Mutations in an antibody Fv against an archease domain-containing protein

The target is an archease domain-containing protein from Candidatus Acetothermia bacterium.

Target sequence: MEEIIIQRDEQNRILGLTGRGMEEGSLATTSTLHFLQATISSMTDYLHVTPDFSVGKELHLVVDRSDSHLNREIDAIMETLVIGLKMLAKEYPGDFVVHEATVSIRV

Starting Fv, numbered sequentially along each chain: VH: EVQLVESGGGLVQPGGSLKLSCAASGFTLSKFDVHWVRQASGKGLEWVGRIELKSQNYATAYAASMRGRLTISRDDSKNTAFLQMNSLKSDDTAMYYCVIRNVTLPPQWGQGTLVTVSS VL: DIVMTQSPLSLSVTPGEPASISCRSSQSMYKEGELQEIEWYLQKPGQSPQPLIYLEIERVSGVPDRFSGSGSGTDFTLKIIRVEAEDAGTYYCMQAQHLPFTFGQGTRLEIK

The two are predicted to dock like this:
């Protein structure tokens, strides 16, 4: 079971996400990694910010919101990613779940 | 190796002051909120305060029991956080833990440093 | 402040049997469509607390799958489906959703 946890602040802005249960060869995992790569590349190449990203047993992405002038652009990119992940969960309901959480930590 | 190590505990008289340190090695502390939690001998756990990241202007919050007597600070260039305690009382005797938190990670705890407030 | 109340305060369990520890919050932790920031810890003598569960249901990496968390607004539960000798110690719940963060008073688990 692939699981994505979307972490938001109290203002509903996306701070990051956690990916668990990734399975090599799975269409859900391959699609998730593709969406994440496009998202990260949009931030690095287009917005010139570098999210904190690691992949291992679990996947961790923390967005870089240190330049508040980019918040609107970061929100558009991240909400598009979340919409795509929720569409995947709808297509693979036994293999993929998306959870949401509001965390007390801010970026 | 990844470590989070508290230091600066010891014996102090009532009314005294003490500064605790929380040193990170093997990772970058500046990406984490730093919290302090204490535990009196044979007792439960009590959150005492936190300091947020630079992006949040190092904002602090404190438990009501400690308000006015604590200052939490950090020096990200030294990979270290601090807990300054003033006007210590005997019921402040406890093991003090630093606990780091990140948006996507579970909390990580140090080994603790013992503070004893006694005449 | 949100008071977290654990029950039982002490529990003695035969190896291989299940154990269940409950934690009740003094105010509802419910957030529509979201996981609650409820954490569970095990503290063995002479050690710092070890996190087991975060976000109500999520196991920390390396924690055995015999541990599970669940909850509903005010009532949260840690379950161990088959207790092992290494599970002995004091268990704490904690809410990290509203400042100040608050812990339950602890549940001592002993192995018969």
């Amino acid at each position: 079971m692939e699981e994505i946890i979307i972490q938001r602040d109290e203002q509903n802005r996306i701070l990051g996400l956690t990916g668990r249960g990734m399975e090599e060869g799975s269409l859900a995992t391959t699609s998730t990694l593709h969406f994440l790569q496009a998202t990260i590349s949009s931030m690095t190449d287009y917005l010139h910010v570098t999210p904190d990203f690691s992949v291992g047993k679990e996947l961790h992405l923390v967005v870089d919101r240190s330049d508040s002038h980019l918040n609107r652009e970061i929100d558009a990119i991240m909400e598009t990613l979340v919409i795509g992940l929720k569409m995947l969960a709808k297509e693979y309901p036994g293999d993929f779940v998306v959870h949401e959480a509001t965390v007390s930590i801010r970026v | 190796e990844v470590q989070l190590v508290e230091s600066g505990g010891g014996l102090v008289q009532p009314g005294g002051s003490l500064k605790l340190s929380c040193a990170a090695s093997g990772f970058t502390l500046s990406k984490f909120d730093v919290h302090w939690v204490r535990q009196a001998s044979g007792k439960g756990l009590e959150w005492v305060g936190r300091i947020e990241l630079k992006s949040q202007n190092y904002a602090t919050a404190y438990a009501a029991s400690m308000r006015g007597r604590l200052t939490i600070s950090r020096d990200d260039s030294k990979n270290t956080a601090f807990l300054q305690m003033n006007s210590l009382k005997s019921d402040d005797t406890a093991m003090y833990y630093c606990v780091i938190r990140n948006v996507t990670l579970p909390p990580q705890w140090g080994q603790g440093t013992l503070v004893t407030v006694s005449s | 402040d949100i008071v977290m109340t654990q029950s039982p305060l002490s529990l003695s369990v035969t190896p291989g049997e299940p154990a269940s520890i409950s934690c009740r919050s003094s105010q509802s932790m419910y957030k529509e469509g979201e996981l609650q920031e409820i954490e569970w810890y095990l503290q063995k003598p002479g050690q710092s607390p070890q996190p087991l569960i975060y976000l109500e249901i999520e196991r920390v990496s390396g924690v055995p799958d015999r541990f599970s968390g669940s909850g509903s607004g005010t009532d949260f539960t840690l379950k161990i489906i088959r207790v092992e000798a290494e599970d002995a110690g004091t268990y704490y719940c904690m809410q990290a959703q509203h400042l100040p963060f608050t812990f339950g008073q602890g549940t001592r688990l002993e192995i018969k």

All structures and binding outcomes are computed, and none is measured.

Variant 1. If light E58Q is tested, it should come out far behind the starting design, which remains the reference. Light Glu58, in CDR-L2, rests against target Ile5 and forms a salt bridge with target Arg20, although it also lies near the acidic target Glu3. The variant has no reliably predicted binding mode. Glutamine probably gives up the salt bridge without adding any nonpolar surface in return.

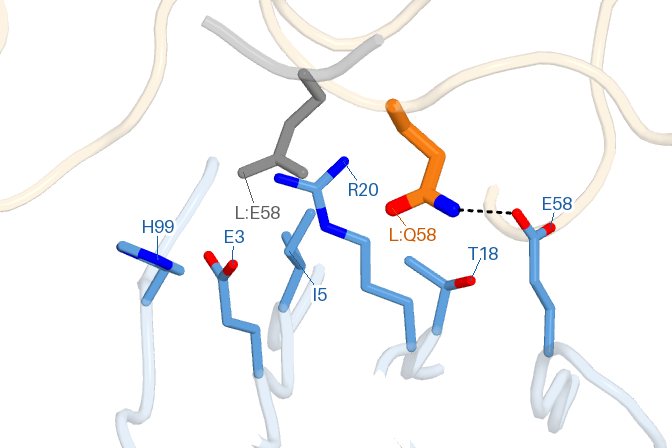
Light E58Q, with the old side chain in gray, the new one in orange and target residues, including Glu3, Ile5 and Arg20, in blue. These views use one predicted model apiece and draw its polar contacts as dashes; the text counts only contacts that most of the models share.

Variant 2. The model output for heavy D33M is severely impaired binding. Heavy Asp33, in CDR-H1, only grazes target Ile105, yet with methionine the Fv cannot be placed on the target with confidence. So faint a contact does not explain the loss. Aspartate is retained.

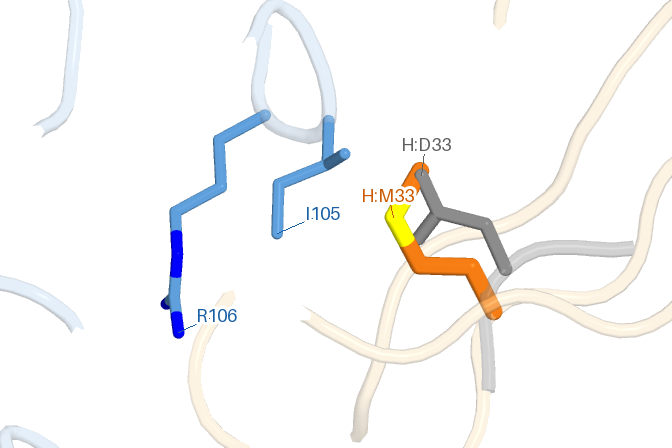
Heavy D33M beside target Ile105 and Arg106.

Variant 3. Heavy N102D is expected to weaken binding greatly. Heavy Asn102, in CDR-H3, sits at the fringe of target Val62 and Ile105, and the aspartate variant yields no dependable complex. The two side chains are nearly the same shape, which suggests that a negative charge is unwelcome beside these hydrophobic residues. The reference is unchanged.

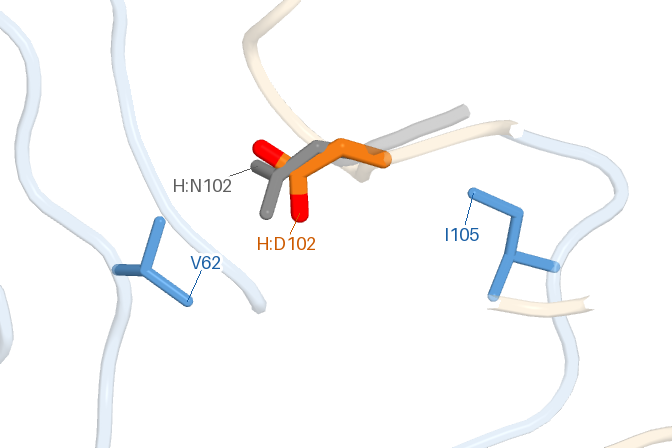
Heavy N102D with target Val62 and Ile105.

Variant 4. If heavy K31H and heavy S55L are tested together, they should fall far behind the reference. Heavy Lys31 (CDR-H1) forms a salt bridge with target Asp52, and heavy Ser55 (CDR-H2) hydrogen-bonds to the backbone of target Val107. The variant's placement is uncertain. Histidine is mostly uncharged and leucine has no hydroxyl, so either mutation could remove a polar link. Neither is kept.

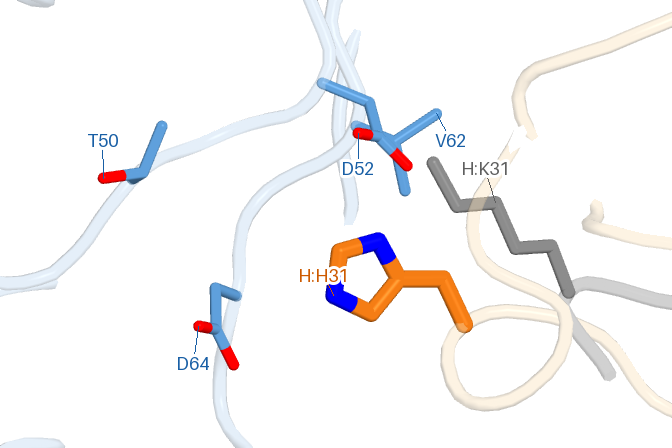
Heavy K31H near target Thr50, Asp52, Val62 and Asp64.

Variant 5. For light L99F, the model indicates improved binding. This CDR-L3 position makes no persistent contact with the target as either leucine or phenylalanine, so the contacts do not account for the gain. The ring may act indirectly by supporting the loop within the Fv. This variant becomes the reference.

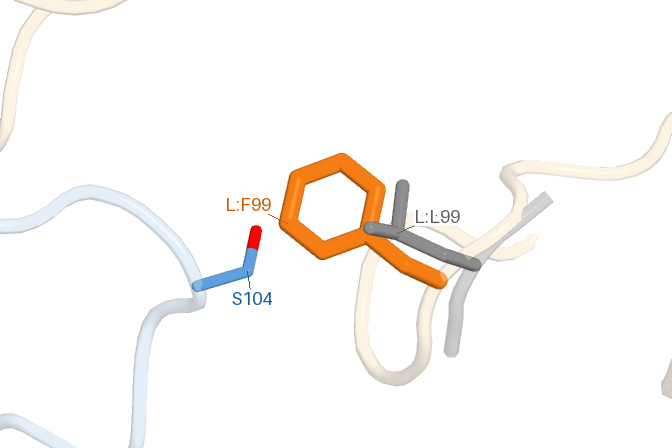
Light L99F, shown with target Ser104.

Variant 6. Heavy K31R is expected to weaken binding sharply. In the current reference, heavy Lys31 makes only marginal contact with target Asp52, and arginine leaves the complex poorly defined. Positive charge alone is evidently not enough. The broader guanidinium group may fit badly, but the contacts offer no clear cause. Lysine stays.

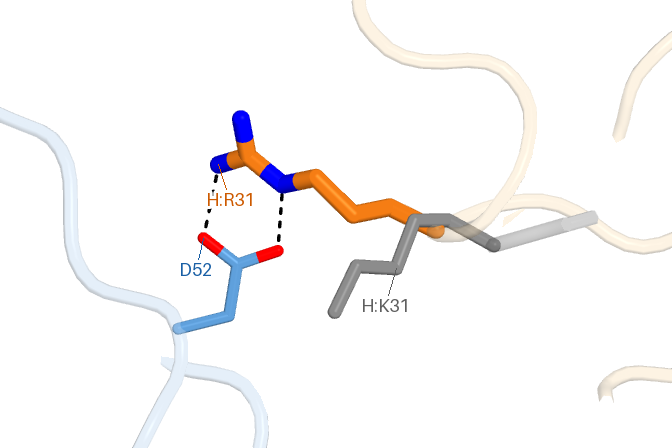
Heavy K31R and target Asp52.

Variant 7. If tested, heavy L105Y should come out behind the reference. Heavy Leu105, in CDR-H3, lies against target His60, and tyrosine does the same. The larger ring and its hydroxyl find no new partner, so leucine may simply be the better fit. The mutation is dropped.

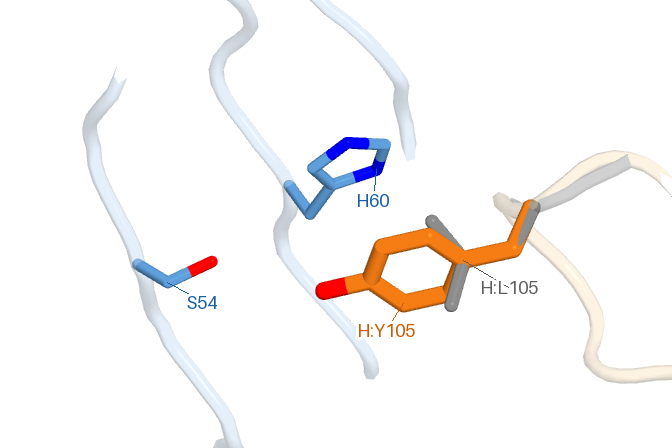
Heavy L105Y next to target Ser54 and His60.

Variant 8. The model output for heavy Q56W is essentially unaltered binding. Heavy Gln56, in CDR-H2, packs against target Arg106 and hydrogen-bonds to both that residue and the backbone of target Val107. Tryptophan keeps the packing but loses both bonds, while heavy Lys31 gains contact with target Asp52. The bonds therefore appear dispensable, or are offset by packing. The reference keeps glutamine.

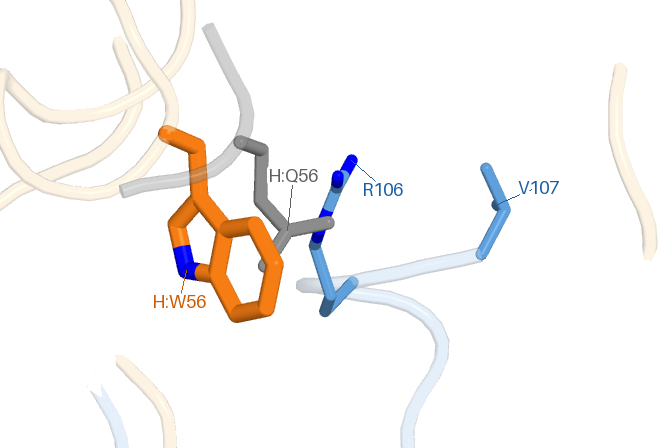
Heavy Q56W alongside target Arg106 and Val107.

Variant 9. Light L35Y combined with light F99I is expected to weaken binding greatly. Light Leu35, in CDR-L1, contacts target His99 and pairs its backbone with that of target Glu100, while light Phe99 has no lasting target contact. No convincing complex emerges. Removing the beneficial phenylalanine may contribute, but the two effects are not separated here. Both mutations are discarded.

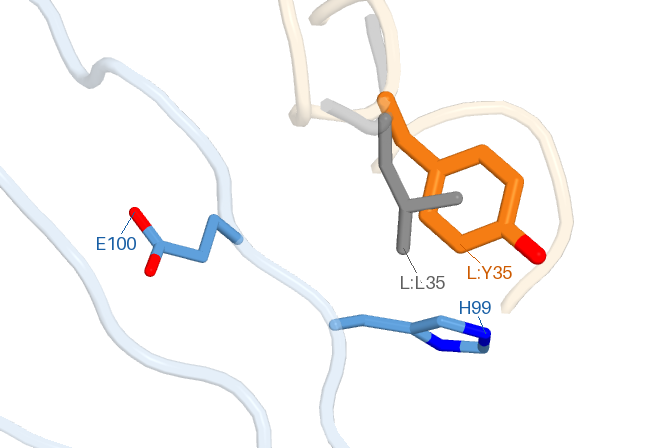
Light L35Y, superimposed on the earlier design's pose, with target His99 and Glu100.

Variant 10. If heavy L105Y and light E58V are tested as a pair, they should trail the reference by a wide margin. The original residues engage target His60 from the heavy chain and target Ile5 and Arg20 from the light chain, and the variant has no trustworthy binding mode. The tyrosine is already unfavorable alone, and valine may be too small to repay the lost salt bridge. The reference stands.

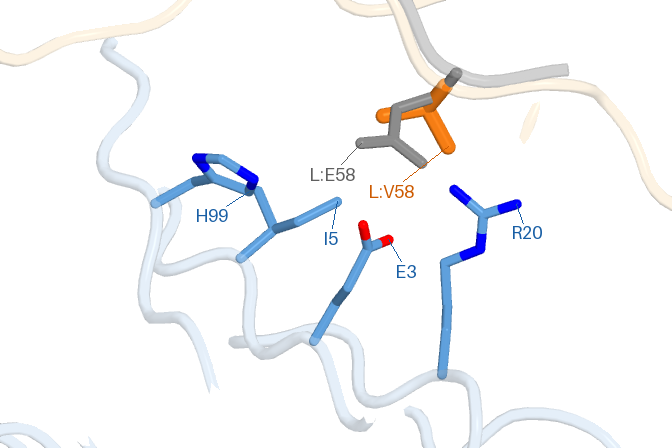
Light E58V among target Glu3, Ile5, Arg20 and His99.

Variant 11. For heavy N102L, the model gives strongly impaired binding. Heavy Asn102 brushes target Val62 and Ile105, which might seem suitable neighbors for leucine, but the variant does not settle into a reliable complex. Hydrophobicity alone appears insufficient, and the position may need a side chain able to donate a hydrogen bond. Leucine is not adopted.

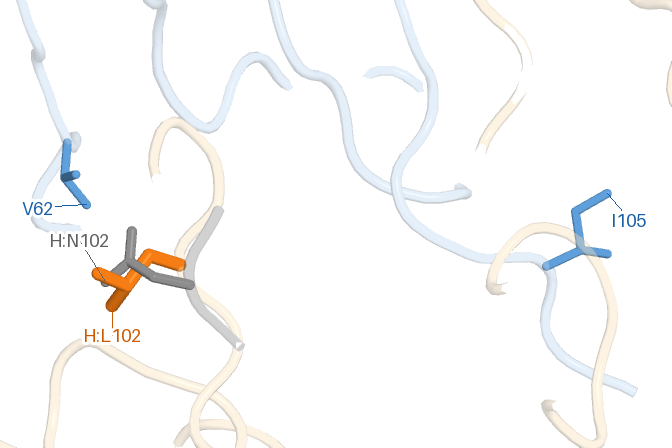
Heavy N102L beside target Val62 and Ile105.

Variant 12. Heavy T104V together with light L35F is expected to weaken binding severely. Heavy Thr104, in CDR-H3, packs against target Leu17 and His60, hydrogen-bonds to that histidine, and bonds through its backbone to target Thr18. Light Leu35 meets target His99 and Glu100. The variant's contacts cannot be assigned with confidence. Valine mimics threonine's shape without its hydroxyl, a plausible cost, although the phenylalanine could also be responsible. Neither is carried forward.

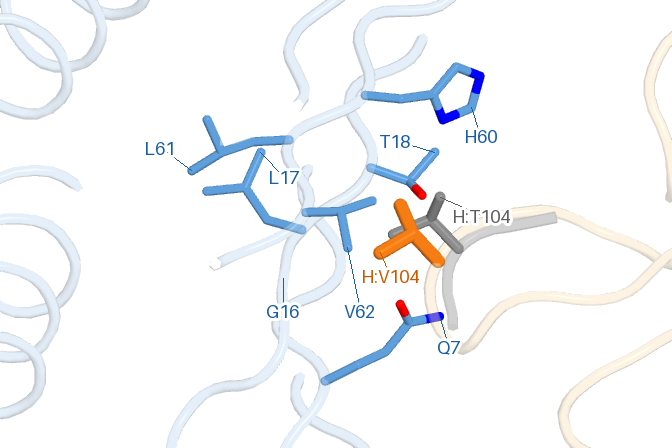
Heavy T104V with target residues including Gln7, Leu17, Thr18 and His60.

Variant 13. If light L35Y and light E37L are tested together, they should come out about level with the reference. Light Tyr35 preserves the contacts with target His99 and Glu100, adds packing against target Ile5 and hydrogen-bonds to target Glu3. Light Glu37 rests on target Val103, whereas leucine only skims target Ala101, Thr102 and Val103. The Fv also shifts: CDR-H2 gains hydrogen bonds to the backbone of target Arg65 and Ser66, while heavy Gln56 and Arg101 lose contacts along target Ile105 to Val107. Gains and losses seem to cancel, and the reference is unchanged.

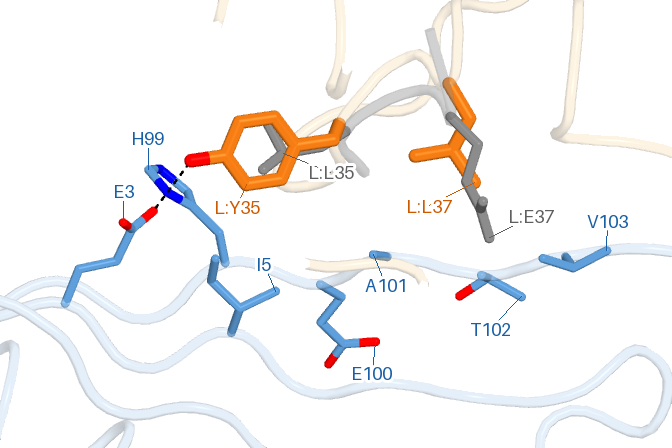
Light L35Y and E37L with target Glu3, Ile5 and His99 through Val103.

Variant 14. The model output for heavy N102Y with light E58I is improved binding. Where asparagine made only glancing contacts, heavy Tyr102 packs against target Val62 and hydrogen-bonds to target Asp52, a pairing suited to a ring tipped with a hydroxyl. Light Ile58 gives up the salt bridge but packs against target Ile5 and Arg20, and removes a negative charge near target Glu3. A like-charge approach between light Glu34 and target Glu100 also disappears. Either mutation or both may supply the gain, and both enter the reference.

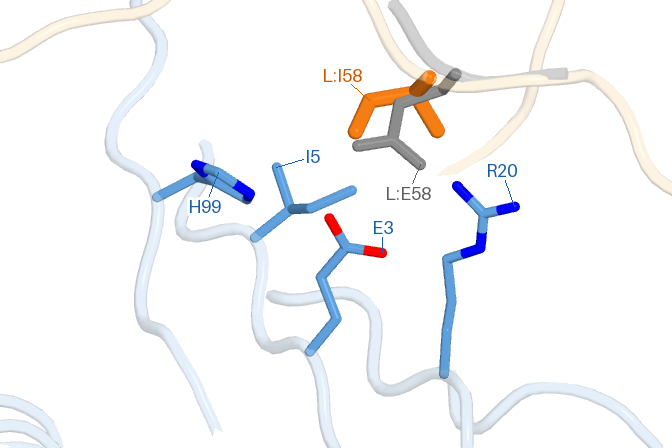
Light E58I among target Glu3, Ile5, Arg20 and His99.

Variant 15. Light L55F plus light I57N is expected to weaken binding greatly. In CDR-L2, light Leu55 sits against target Ala101 and light Ile57 just reaches target His99. The variant gives no well-defined complex. Phenylalanine may crowd the interface, or asparagine may unsettle the loop, but the pair does not distinguish these possibilities. Both are set aside.

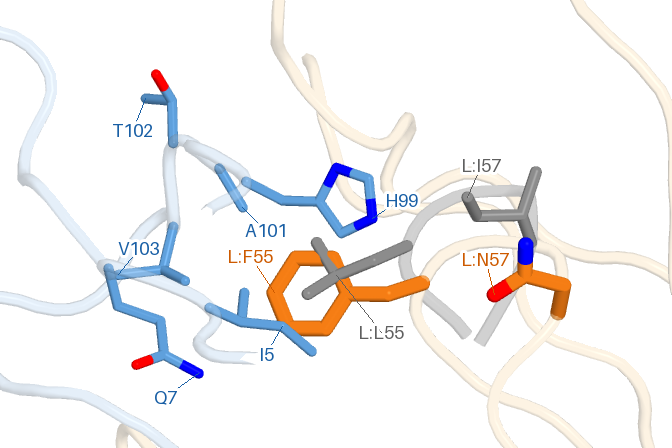
Light L55F and I57N with target residues including Ile5, His99 and Ala101.

Variant 16. If tested, light I58V should fall behind the reference. Valine touches the same target residues as isoleucine, Ile5 and Arg20, but is one carbon smaller. It probably fills the space between them less completely, which suggests that packing matters at this position. Isoleucine is retained.

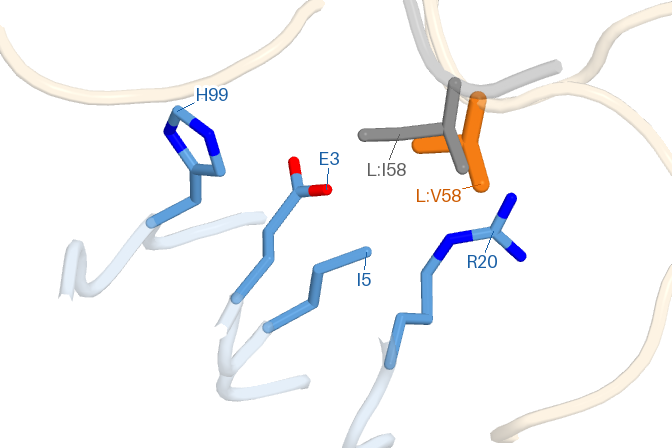
Light I58V near target Glu3, Ile5, Arg20 and His99.

Variant 17. For heavy R101D, the model indicates severely impaired binding. Heavy Arg101, in CDR-H3, lightly touches target Ile105, and aspartate makes no consistent contact. Elsewhere, heavy Glu52 loses its salt bridge to target Arg106, and heavy Gln56 lets go of target Arg106 and Val107. A new backbone hydrogen bond from heavy Val103 to target Gln7 and packing of light Phe101 against target Ile105 do not compensate. The arginine may help organize the neighboring loops, and it stays.

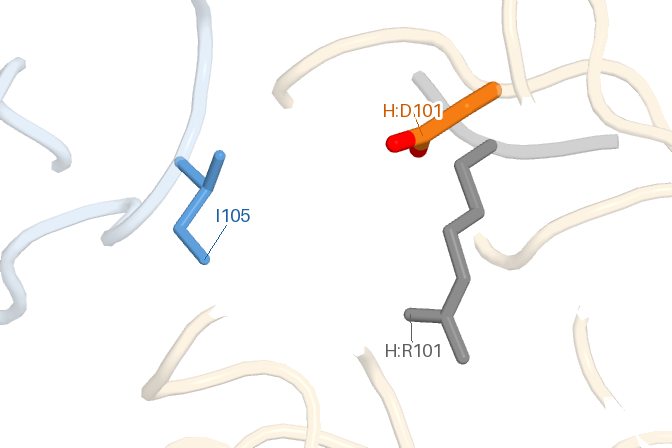
Heavy R101D beside target Ile105.

Variant 18. Heavy Q56N together with light E34T is expected to improve binding. Heavy Asn56 still packs against target Arg106 but lacks the hydrogen bond to target Val107. Light Thr34, in CDR-L1, stays against target Glu100 and gives up glutamate's contacts with target Ala101 and Thr102. In exchange, light Leu35 gains packing against that alanine and a backbone-to-backbone hydrogen bond with target Thr102, which light Gln97 now also touches. A shorter side chain may let CDR-L1 lie closer along the target strand, although neither mutation is examined alone. Both are kept.

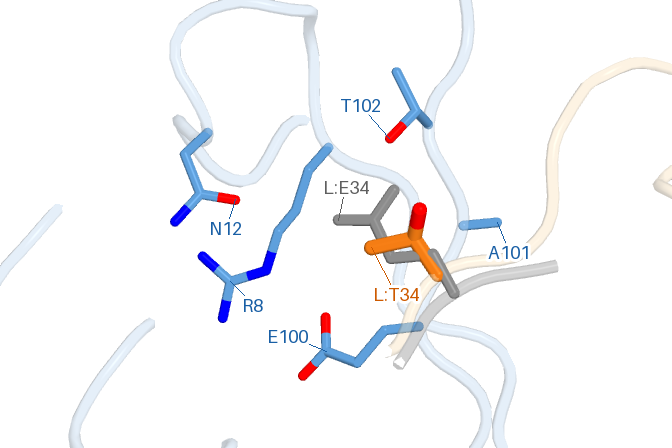
Light E34T with target Arg8, Asn12, Glu100, Ala101 and Thr102.

The best design overall is variant 18, which carries heavy Q56N and N102Y and light E34T, E58I and L99F. It is predicted to bind far better than the starting design, and its interface is modelled with confidence.

Final Fv: VH: EVQLVESGGGLVQPGGSLKLSCAASGFTLSKFDVHWVRQASGKGLEWVGRIELKSNNYATAYAASMRGRLTISRDDSKNTAFLQMNSLKSDDTAMYYCVIRYVTLPPQWGQGTLVTVSS VL: DIVMTQSPLSLSVTPGEPASISCRSSQSMYKEGTLQEIEWYLQKPGQSPQPLIYLEIIRVSGVPDRFSGSGSGTDFTLKIIRVEAEDAGTYYCMQAQHFPFTFGQGTRLEIK

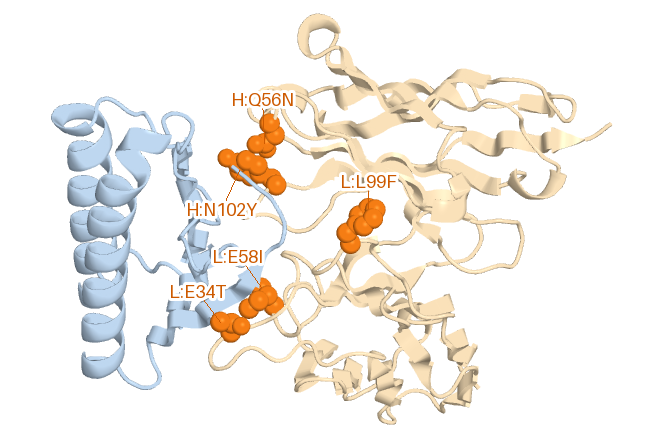
The whole final complex, with the target in pale blue, the Fv in pale orange and side chains that differ from the start as orange spheres.

On the heavy chain, the predictions favor a CDR-H3 that combines packing with hydrogen bonds across the target's strands. Heavy Val103 covers target Gln7, Leu15 and Val62, heavy Thr104 bonds to target Thr18 and His60, and heavy Leu105 rests on the same histidine. At heavy position 102, the best design uses tyrosine to reach both target Val62 and Asp52. Salt bridges flank this core, from heavy Lys31 to target Asp52 and from heavy Glu52 to target Arg106. Heavy position 56 accepts side chains of varied size, all of which pack against that arginine.

On the light chain, the predictions favor backbone pairing of light Leu35 with target Glu100 and Thr102, with a compact threonine at light position 34. Light Glu37 extends the interface to target Val103 and Ser104, and light Leu55 covers target Ala101. At light position 58, isoleucine suits the patch around target Ile5 better than valine does. Phenylalanine is preferred to leucine at light position 99 despite having no lasting target contact, and it is the only retained mutation whose benefit is isolated.

The predictions disfavor aspartate at heavy positions 101 and 102, leucine at heavy 102, tyrosine at heavy 105 and methionine at heavy 33. They also argue against assuming that a conservative exchange or a faint contact makes a mutation safe, since light E58Q and heavy K31R both carry large computed penalties.